The target is an HTH-type transcriptional regulator: MEYQEAKEKFISTWGSLGSLWGINKAMAQIQALLFISTHPLSMEDIMEDLKISRGNTSMNLRQLMDWGIVTKVLISGERKEFFTTEKDVQELARTVAKERSRREIRPVIKVLEEVSTIKDDGTEKTKELIKQTKALNQLTQDLDTLMNKMVNQKQNWLTKSVLKLMT

The starting design is an 84-residue minibinder: SEAERLAAEVRRLRRALRRQINDLAAYMDETAAKIEAIEDPEERARYMREYSVGYVFGEGGLRDRLRVIFDTFHELLAAIARSQ

This is the structural model for those sequences.
């Protein structure tokens, strides 16, 4: 199998696997291209290789940077922006697991904080709601802490299994 | 009353979730302590190889415990939504 054929197969396969993380196919394919590249790529490089529009490329790069997976790189003497991705597979998986955990738990924390600002009208219903909201917020924070402990586990024998579980 | 029944269900689910979270934390701590107590490097390595898959994916392991926790968490949120 020649390099170009292997590259195309890797990017296509990785794109399909990206849906398991809850990211769209284009995001996964851009990340895959950056992952196998020996140097940072410009937006034009990505557009040409993957045959996607500038708008589509820009939007997906922004999302990948928001996830912390892709980083913008400045190259001396170049006016263009270049992009690269984390190359350590375990750190990449750890970053994805942290972001997935945050996206699942954070909306709950936001709702609980908003409800906790309800004006206390002195009724038993309002007092009970505030009390239950506080208790639930604490449980949610404890769960977040435990999941972060799990994701940040550094023991080699456990890391692969935990990251596979969290993704 | 229906309102009293829903409030009791919320309290029951909250207590179950607290217990499940505490059980998971203890399970992880107990496992770490057991491994740390093994002084012989060869015995420790063998234990970790044999135990790691069961610890995460075996019956009552991390996967099962997390599944129960998230199921309870979602049920609790649904019960709270119904009580409002």
């Amino acid at each position: 199998m020649e390099y170009q054929e292997a590259k195309e197969k890797f990017i296509s396969t990785w794109g399909s696997l990206g849906s398991l993380w809850g990211i769209n196919k284009a995001m996964a394919q851009i990340q895959a291209l950056l992952f196998i590249s020996t140097h940072p790529l410009s937006m034009e490089d990505i557009m040409e290789d993957l045959k996607i529009s500038r708008g589509n490329t820009s939007m997906n790069l922004r999302q990948l940077m928001d996830w912390g997976i892709v980083t913008k790189v400045l190259i001396s003497g170049e006016r263009k922006e270049f992009f690269t991705t984390e190359k350590d597979v375990q750190e990449l998986a750890r970053t994805v697991a942290k972001e997935r955990s945050r996206r699942e738990i954070r909306p709950v924390i936001k709702v609980l904080e908003e409800v906790s600002t309800i004006k206390d009208d002195g009724t038993e219903k309002t007092k009970e709601l505030i009390k239950q909201t506080k208790a639930l917020n604490q449980l949610t924070q404890d769960l977040d802490t435990l999941m972060n402990k799990m994701v940040n586990q550094k023991q080699n024998w456990l890391t692969k299994s935990v990251l596979k579980l969290m993704t | 009353s229906e309102a009293e029944r829903l409030a009791a269900e919320v309290r029951r689910l909250r207590r179950a979730l607290r217990r499940q979270i505490n059980d998971l934390a203890a399970y992880m701590d107990e496992t770490a302590a057991k491994i740390e107590a093994i002084e012989d490097p060869e015995e420790r390595a063998r234990y970790m190889r044999e135990y790691s898959v069961g610890y995460v994916f075996g019956e009552g392991g991390l996967r099962d415990r997390l599944r129960v926790i998230f199921d309870t968490f979602h049920e609790l949120l649904a019960a709270i939504a119904r009580s409002q």

The site is helical and largely nonpolar. Binder helix 1 lies along target Leu139, Leu146 and Met150, with salt bridges to Asp142 and Lys149. Helix 2 meets the region around target Trp157, while helix 3 covers target Val108, Leu136 and Leu143. All structures here are computed, and every binding outcome is a prediction drawn from them, not a measurement.

## Variant 1

Problem: What does Ser52Trp + Leu62Met, in binder helices 2 and 3, do?

Solution: Predicted binding is reduced. Ser52 originally rests against target Trp157, while Leu62 grazes target Val162 and Leu165. Tryptophan may be too bulky, but the variant cannot be placed reliably, so the cause is uncertain. The start remains the current lead.

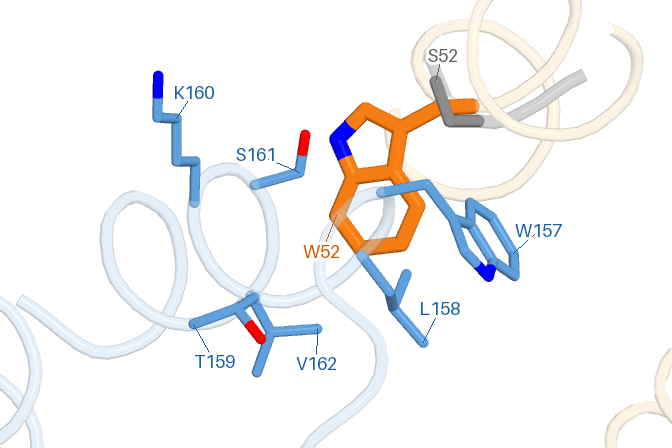
Ser52Trp overlaid on the earlier pose near target Trp157 and Ser161, with the old side chain gray, the new orange and target residues blue. Dashes in these pictures mark polar contacts in a single prediction; the description keeps to bonds found in a majority of the models.

## Variant 2

Problem: Does the more flexible side chain of Leu66Met, in helix 3, matter?

Solution: Predicted binding is essentially unchanged, and the swap is not kept. Leucine touches target Met150; methionine also reaches Met147 in a shifted pose, without evident benefit.

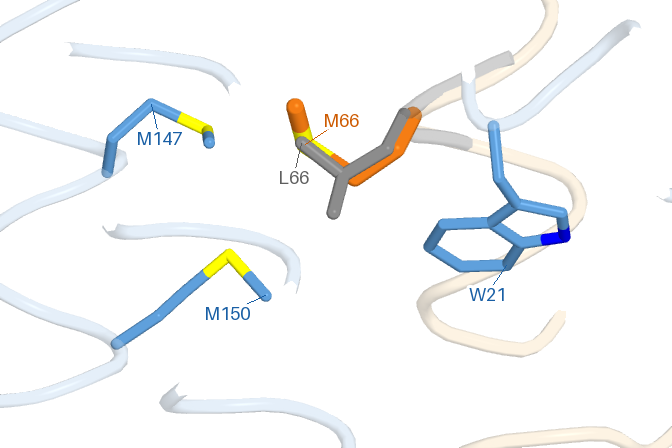
Leu66Met near target Trp21, Met147 and Met150, with the old binder overlaid on the new pose.

## Variant 3

Problem: How does Arg18Ile + Phe57Ala, in helices 1 and 2, fare?

Solution: The pair is expected to hurt. It removes the charge that pairs with target Asp142 and the ring that leans on target Lys164. Either loss could matter, and no dependable structure emerges.

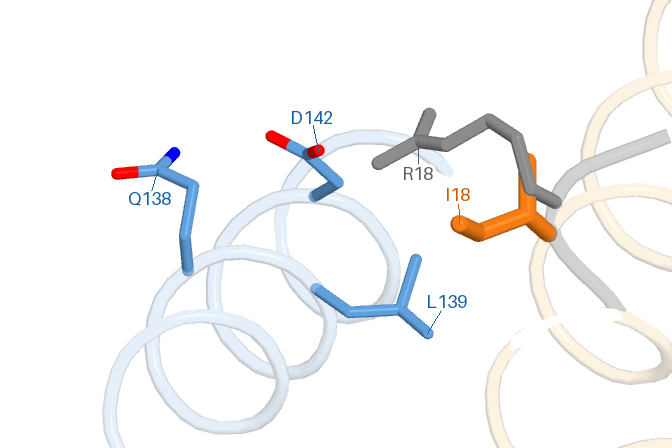
Arg18Ile beside target Leu139 and Asp142.

## Variant 4

Problem: What about Phe57Leu alone?

Solution: Predicted binding is weaker. The new contacts are uncertain, but leucine, like alanine, probably cannot replace the broad surface that phenylalanine offers target Lys164.

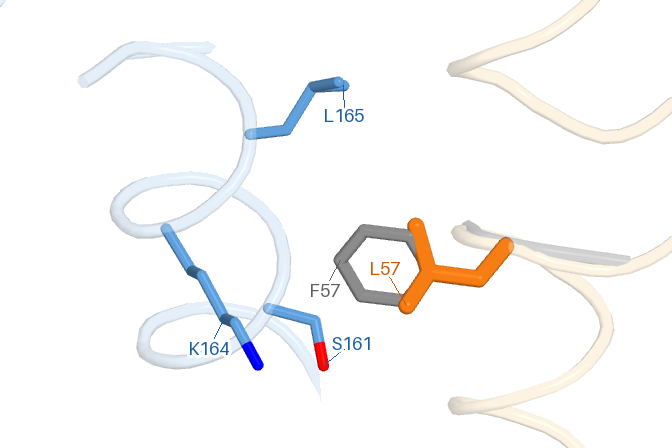
Phe57Leu overlaid on the earlier pose near target Ser161, Lys164 and Leu165.

## Variant 5

Problem: Leu24Phe puts a ring on helix 1. What follows?

Solution: Predicted binding is improved, making this the current lead. Leucine touches target Leu146, whereas phenylalanine spans Leu146 and Met150, plausibly covering this nonpolar patch more fully. The pose shifts: binder Ala25 meets target Lys149, and binder Ser52 hydrogen-bonds to target Gln90.

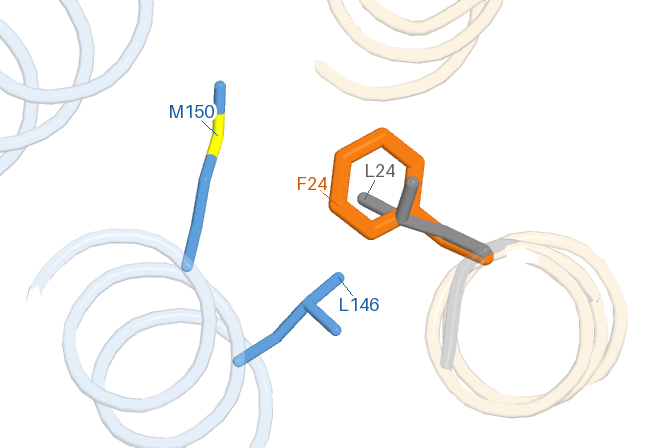
Leu24Phe near target Leu146 and Met150, with the old binder overlaid on the new pose.

## Variant 6

Problem: How does Leu66Met behave with Phe24 in place?

Solution: It is predicted to destabilize the complex. Leucine now touches target Met147 and Met150, but methionine keeps only Met147. Hydrogen bonds to target Gln90 and Gln153 also disappear, which may add to the cost.

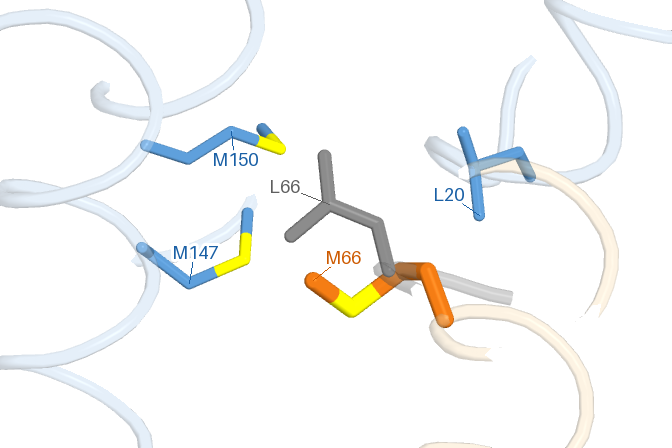
Leu66Met beside target Leu20, Met147 and Met150.

## Variant 7

Problem: What happens with Arg14Gln + Leu66Met, in helices 1 and 3?

Solution: Predicted binding is stronger, and both swaps join the current lead. Gln14 stays against target Leu139 but gives up arginine's hydrogen bond to target Gln132. Met66 now nestles among target Trp21, Val96, Ala97 and Met150, a nonpolar setting suited to its flexible chain. Since Leu66Met alone brings no gain, its fit seems to depend on the accompanying swap.

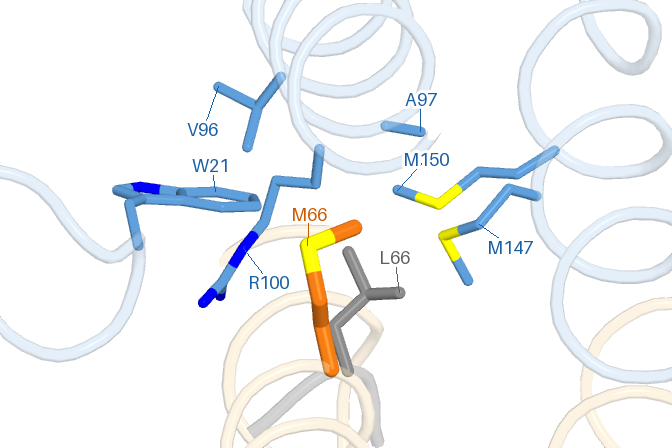
Leu66Met among target Trp21, Val96, Ala97 and Met150.

## Variant 8

Problem: What is the effect of Arg18His + Ile21Val, both in helix 1?

Solution: Predicted binding is much weaker. In the current lead, Arg18 pairs with target Asp142, and Ile21 touches target Asp142, Leu143 and Leu146. Shorter, mostly neutral histidine and smaller valine may fall short of these partners, though the variant's placement is unresolved.

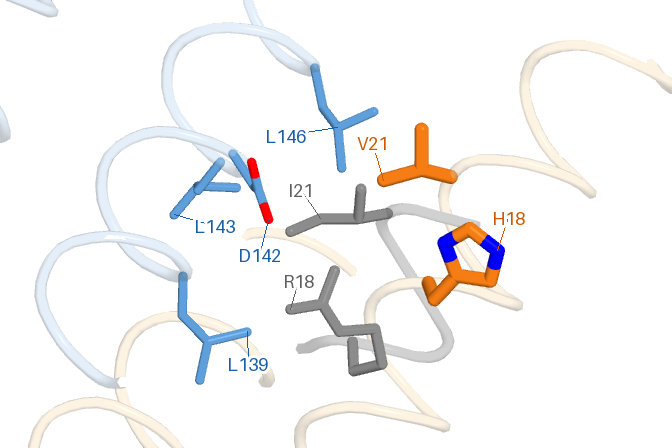
Arg18His + Ile21Val near target Leu139, Asp142, Leu143 and Leu146.

## Variant 9

Problem: Ala25Lys + Phe73Tyr adds polar groups to helices 1 and 3. How does it compare?

Solution: Predicted binding is reduced. Ala25 only brushes target Leu146 and Lys149; lysine presses on Leu146 but may be repelled by Lys149. Tyr73 hydrogen-bonds to the backbone of target Glu104 while losing phenylalanine's contacts with target Val108 and Thr140, possibly a poor trade.

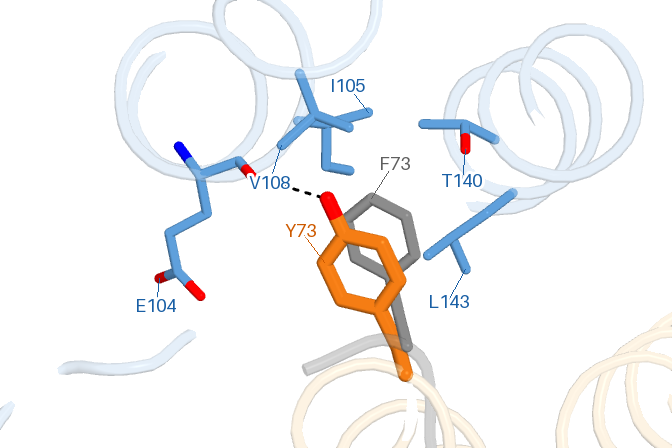
Phe73Tyr near target Glu104, Val108, Thr140 and Leu143.

## Variant 10

Problem: Does Ile80Val, near the end of helix 3, make a difference?

Solution: Predicted binding stays about level, and Ile80 is retained. Both side chains reach target Leu136, so the extra carbon seems dispensable.

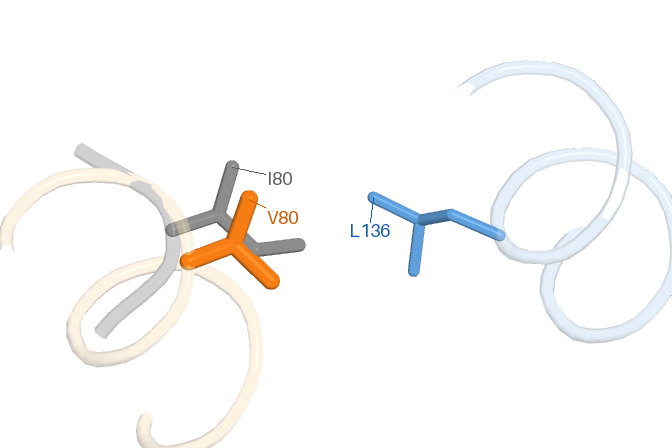
Ile80Val beside target Leu136.

## Variant 11

Problem: What does enlarging helix 2 side chains with Ser52Leu + Tyr55Trp do?

Solution: It is expected to hurt badly. Ser52 and Tyr55 hydrogen-bond to target Gln90 and Gln153, respectively. Replacing both hydroxyl-bearing residues with bulkier ones may break those bonds and crowd the interface, but there is no trustworthy structure to check.

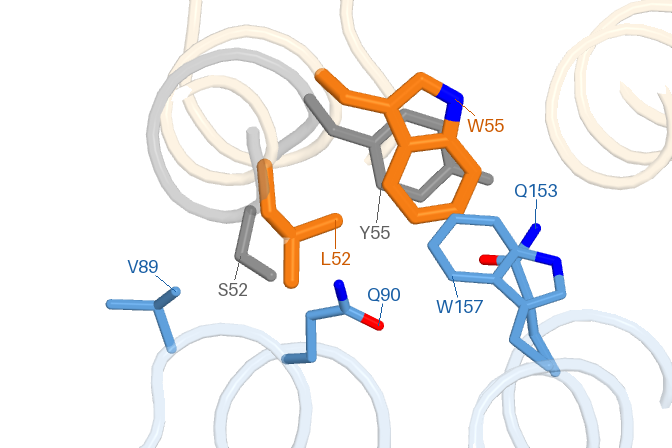
Ser52Leu + Tyr55Trp overlaid on the earlier pose near target Gln90, Gln153 and Trp157.

## Variant 12

Problem: Where does Phe24Leu + Arg63Leu, in helices 1 and 3, rank?

Solution: Predicted binding is about the same, so neither swap is kept. Leu24 here preserves the ring's contacts with target Leu146 and Met150. Leu63 keeps target Trp21 but exchanges target Leu17 and Leu20 for Trp14. Gains and losses elsewhere may cancel.

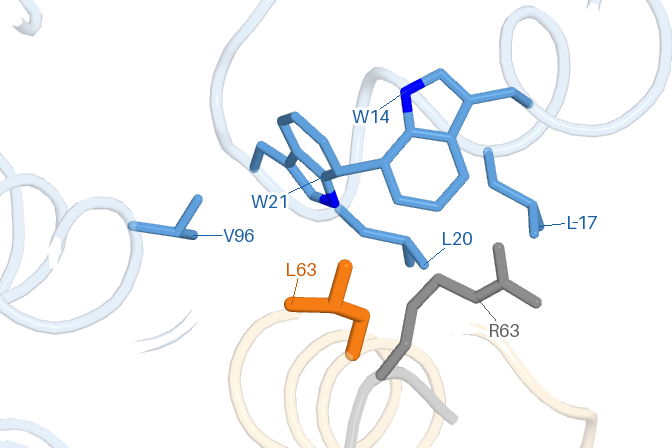
Arg63Leu near target Trp14, Leu17, Leu20 and Trp21.

## Variant 13

Problem: What comes of Leu62Tyr + Arg67Gly, both in helix 3?

Solution: The pair is predicted to stabilize the complex and enters the current lead. Tyr62 keeps leucine's contact with target Met150 and adds a hydrogen bond to target Gln153. Where Arg67 lay against target Leu20, Gly67 makes a backbone-to-backbone hydrogen bond. Glycine usually costs helix stability, but may allow a closer approach here. Neither swap can be credited alone.

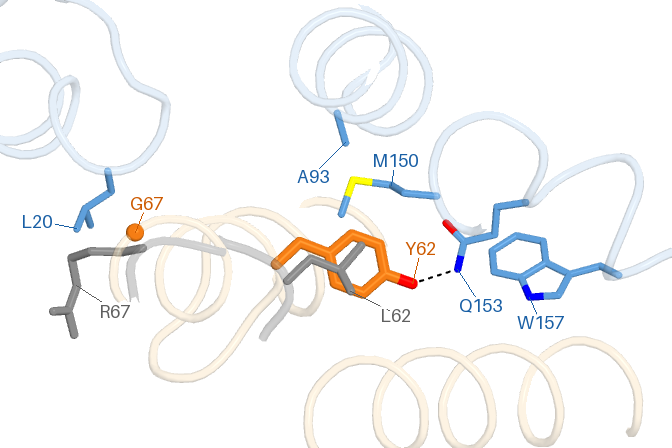
Leu62Tyr + Arg67Gly near target Leu20, Met150 and Gln153.

## Variant 14

Problem: How does Gln14Phe + Met48Asn, in helices 1 and 2, perform?

Solution: Predicted binding is sharply reduced. Phe14 extends glutamine's contact with target Leu139 to Ala135 and Leu136. However, Asn48 abandons methionine's partner, target Trp157, and merely skims target Gln90. Binder Arg18 also loses its salt bridge. These losses apparently outweigh the added packing.

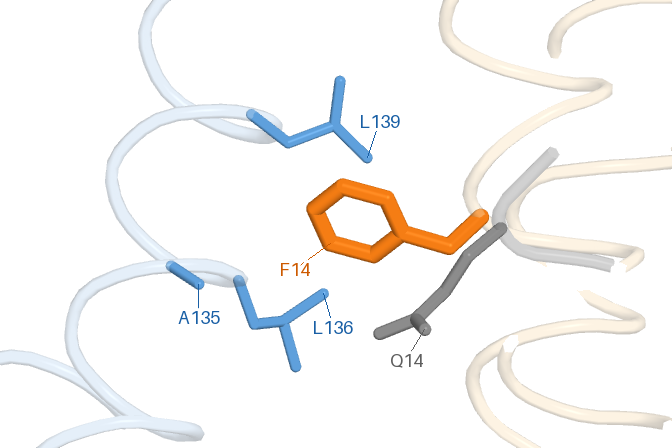
Gln14Phe beside target Ala135, Leu136 and Leu139.

## Variant 15

Problem: What does Ile80Val do alongside Tyr62 and Gly67?

Solution: Again, predicted binding hardly moves. Valine meets target Leu136 just as isoleucine does, and the current lead stands.

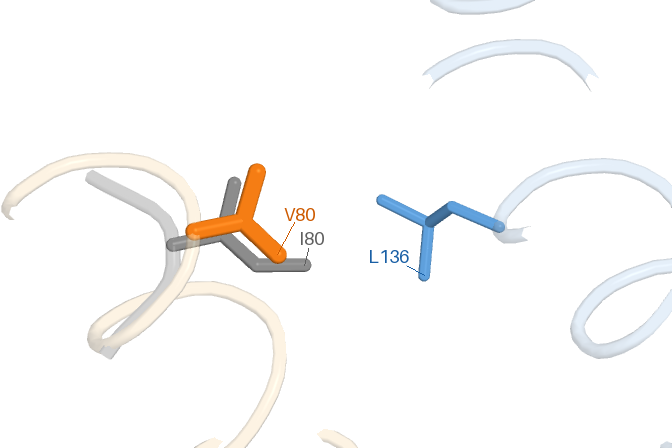
Ile80Val next to target Leu136.

## Variant 16

Problem: What results from Arg63Lys + Met66Gln in helix 3?

Solution: Predicted binding is far weaker, and the pose shifts. Arg63 lies across target Leu17, Leu20 and Trp21, whereas lysine makes only glancing contact nearby. Gln66 hydrogen-bonds to the backbone of target Leu20 but leaves the pocket around target Trp21, Val96 and Ala97, which probably suits a polar amide poorly.

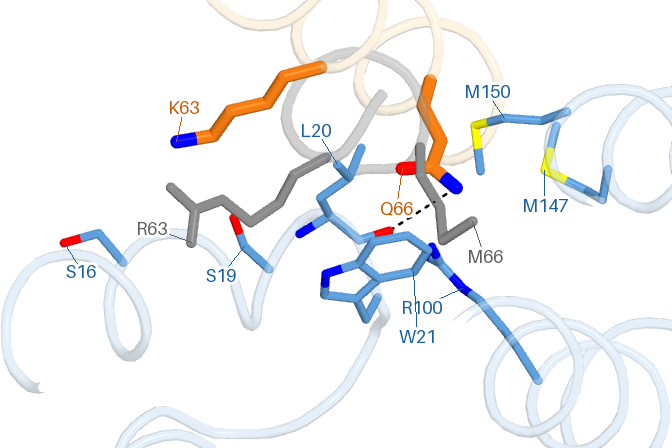
Arg63Lys + Met66Gln near target Leu20, Trp21, Met147 and Met150.

## What the predictions favor

The best design is variant 13, carrying Arg14Gln + Leu24Phe + Leu62Tyr + Leu66Met + Arg67Gly, with predicted binding far stronger than the start's.

Its sequence is: SEAERLAAEVRRLQRALRRQINDFAAYMDETAAKIEAIEDPEERARYMREYSVGYVFGEGGYRDRMGVIFDTFHELLAAIARSQ

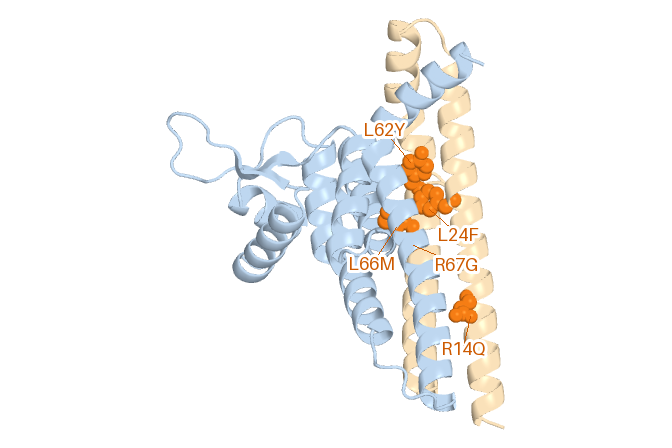
The final complex, with the target pale blue, the binder pale orange and side chains that differ from the start as orange spheres.

The predictions favor a broad hydrophobic core: binder Phe24 over target Leu146 and Met150, Met48 on target Trp157, Phe57 against target Trp14 and Trp21, and Phe73 on target Val108. Binder position 66 prefers a nonpolar chain, although methionine's value depends on context, and position 80 accepts isoleucine or valine.

Around that core, they favor well-matched polar partners: binder Arg18 and Asp29 opposite target Asp142 and Lys149, and binder Tyr55 and Tyr62 bonded to target Gln90 and Gln153. Small residues fit binder positions 52 and 67.

They disfavor shrinking binder Phe57. With less certainty, because the swaps come in pairs, they also argue against bulk at 52 and 55, losing the charge at 18, lysine at 25, and added polarity at 48, 66 or 73.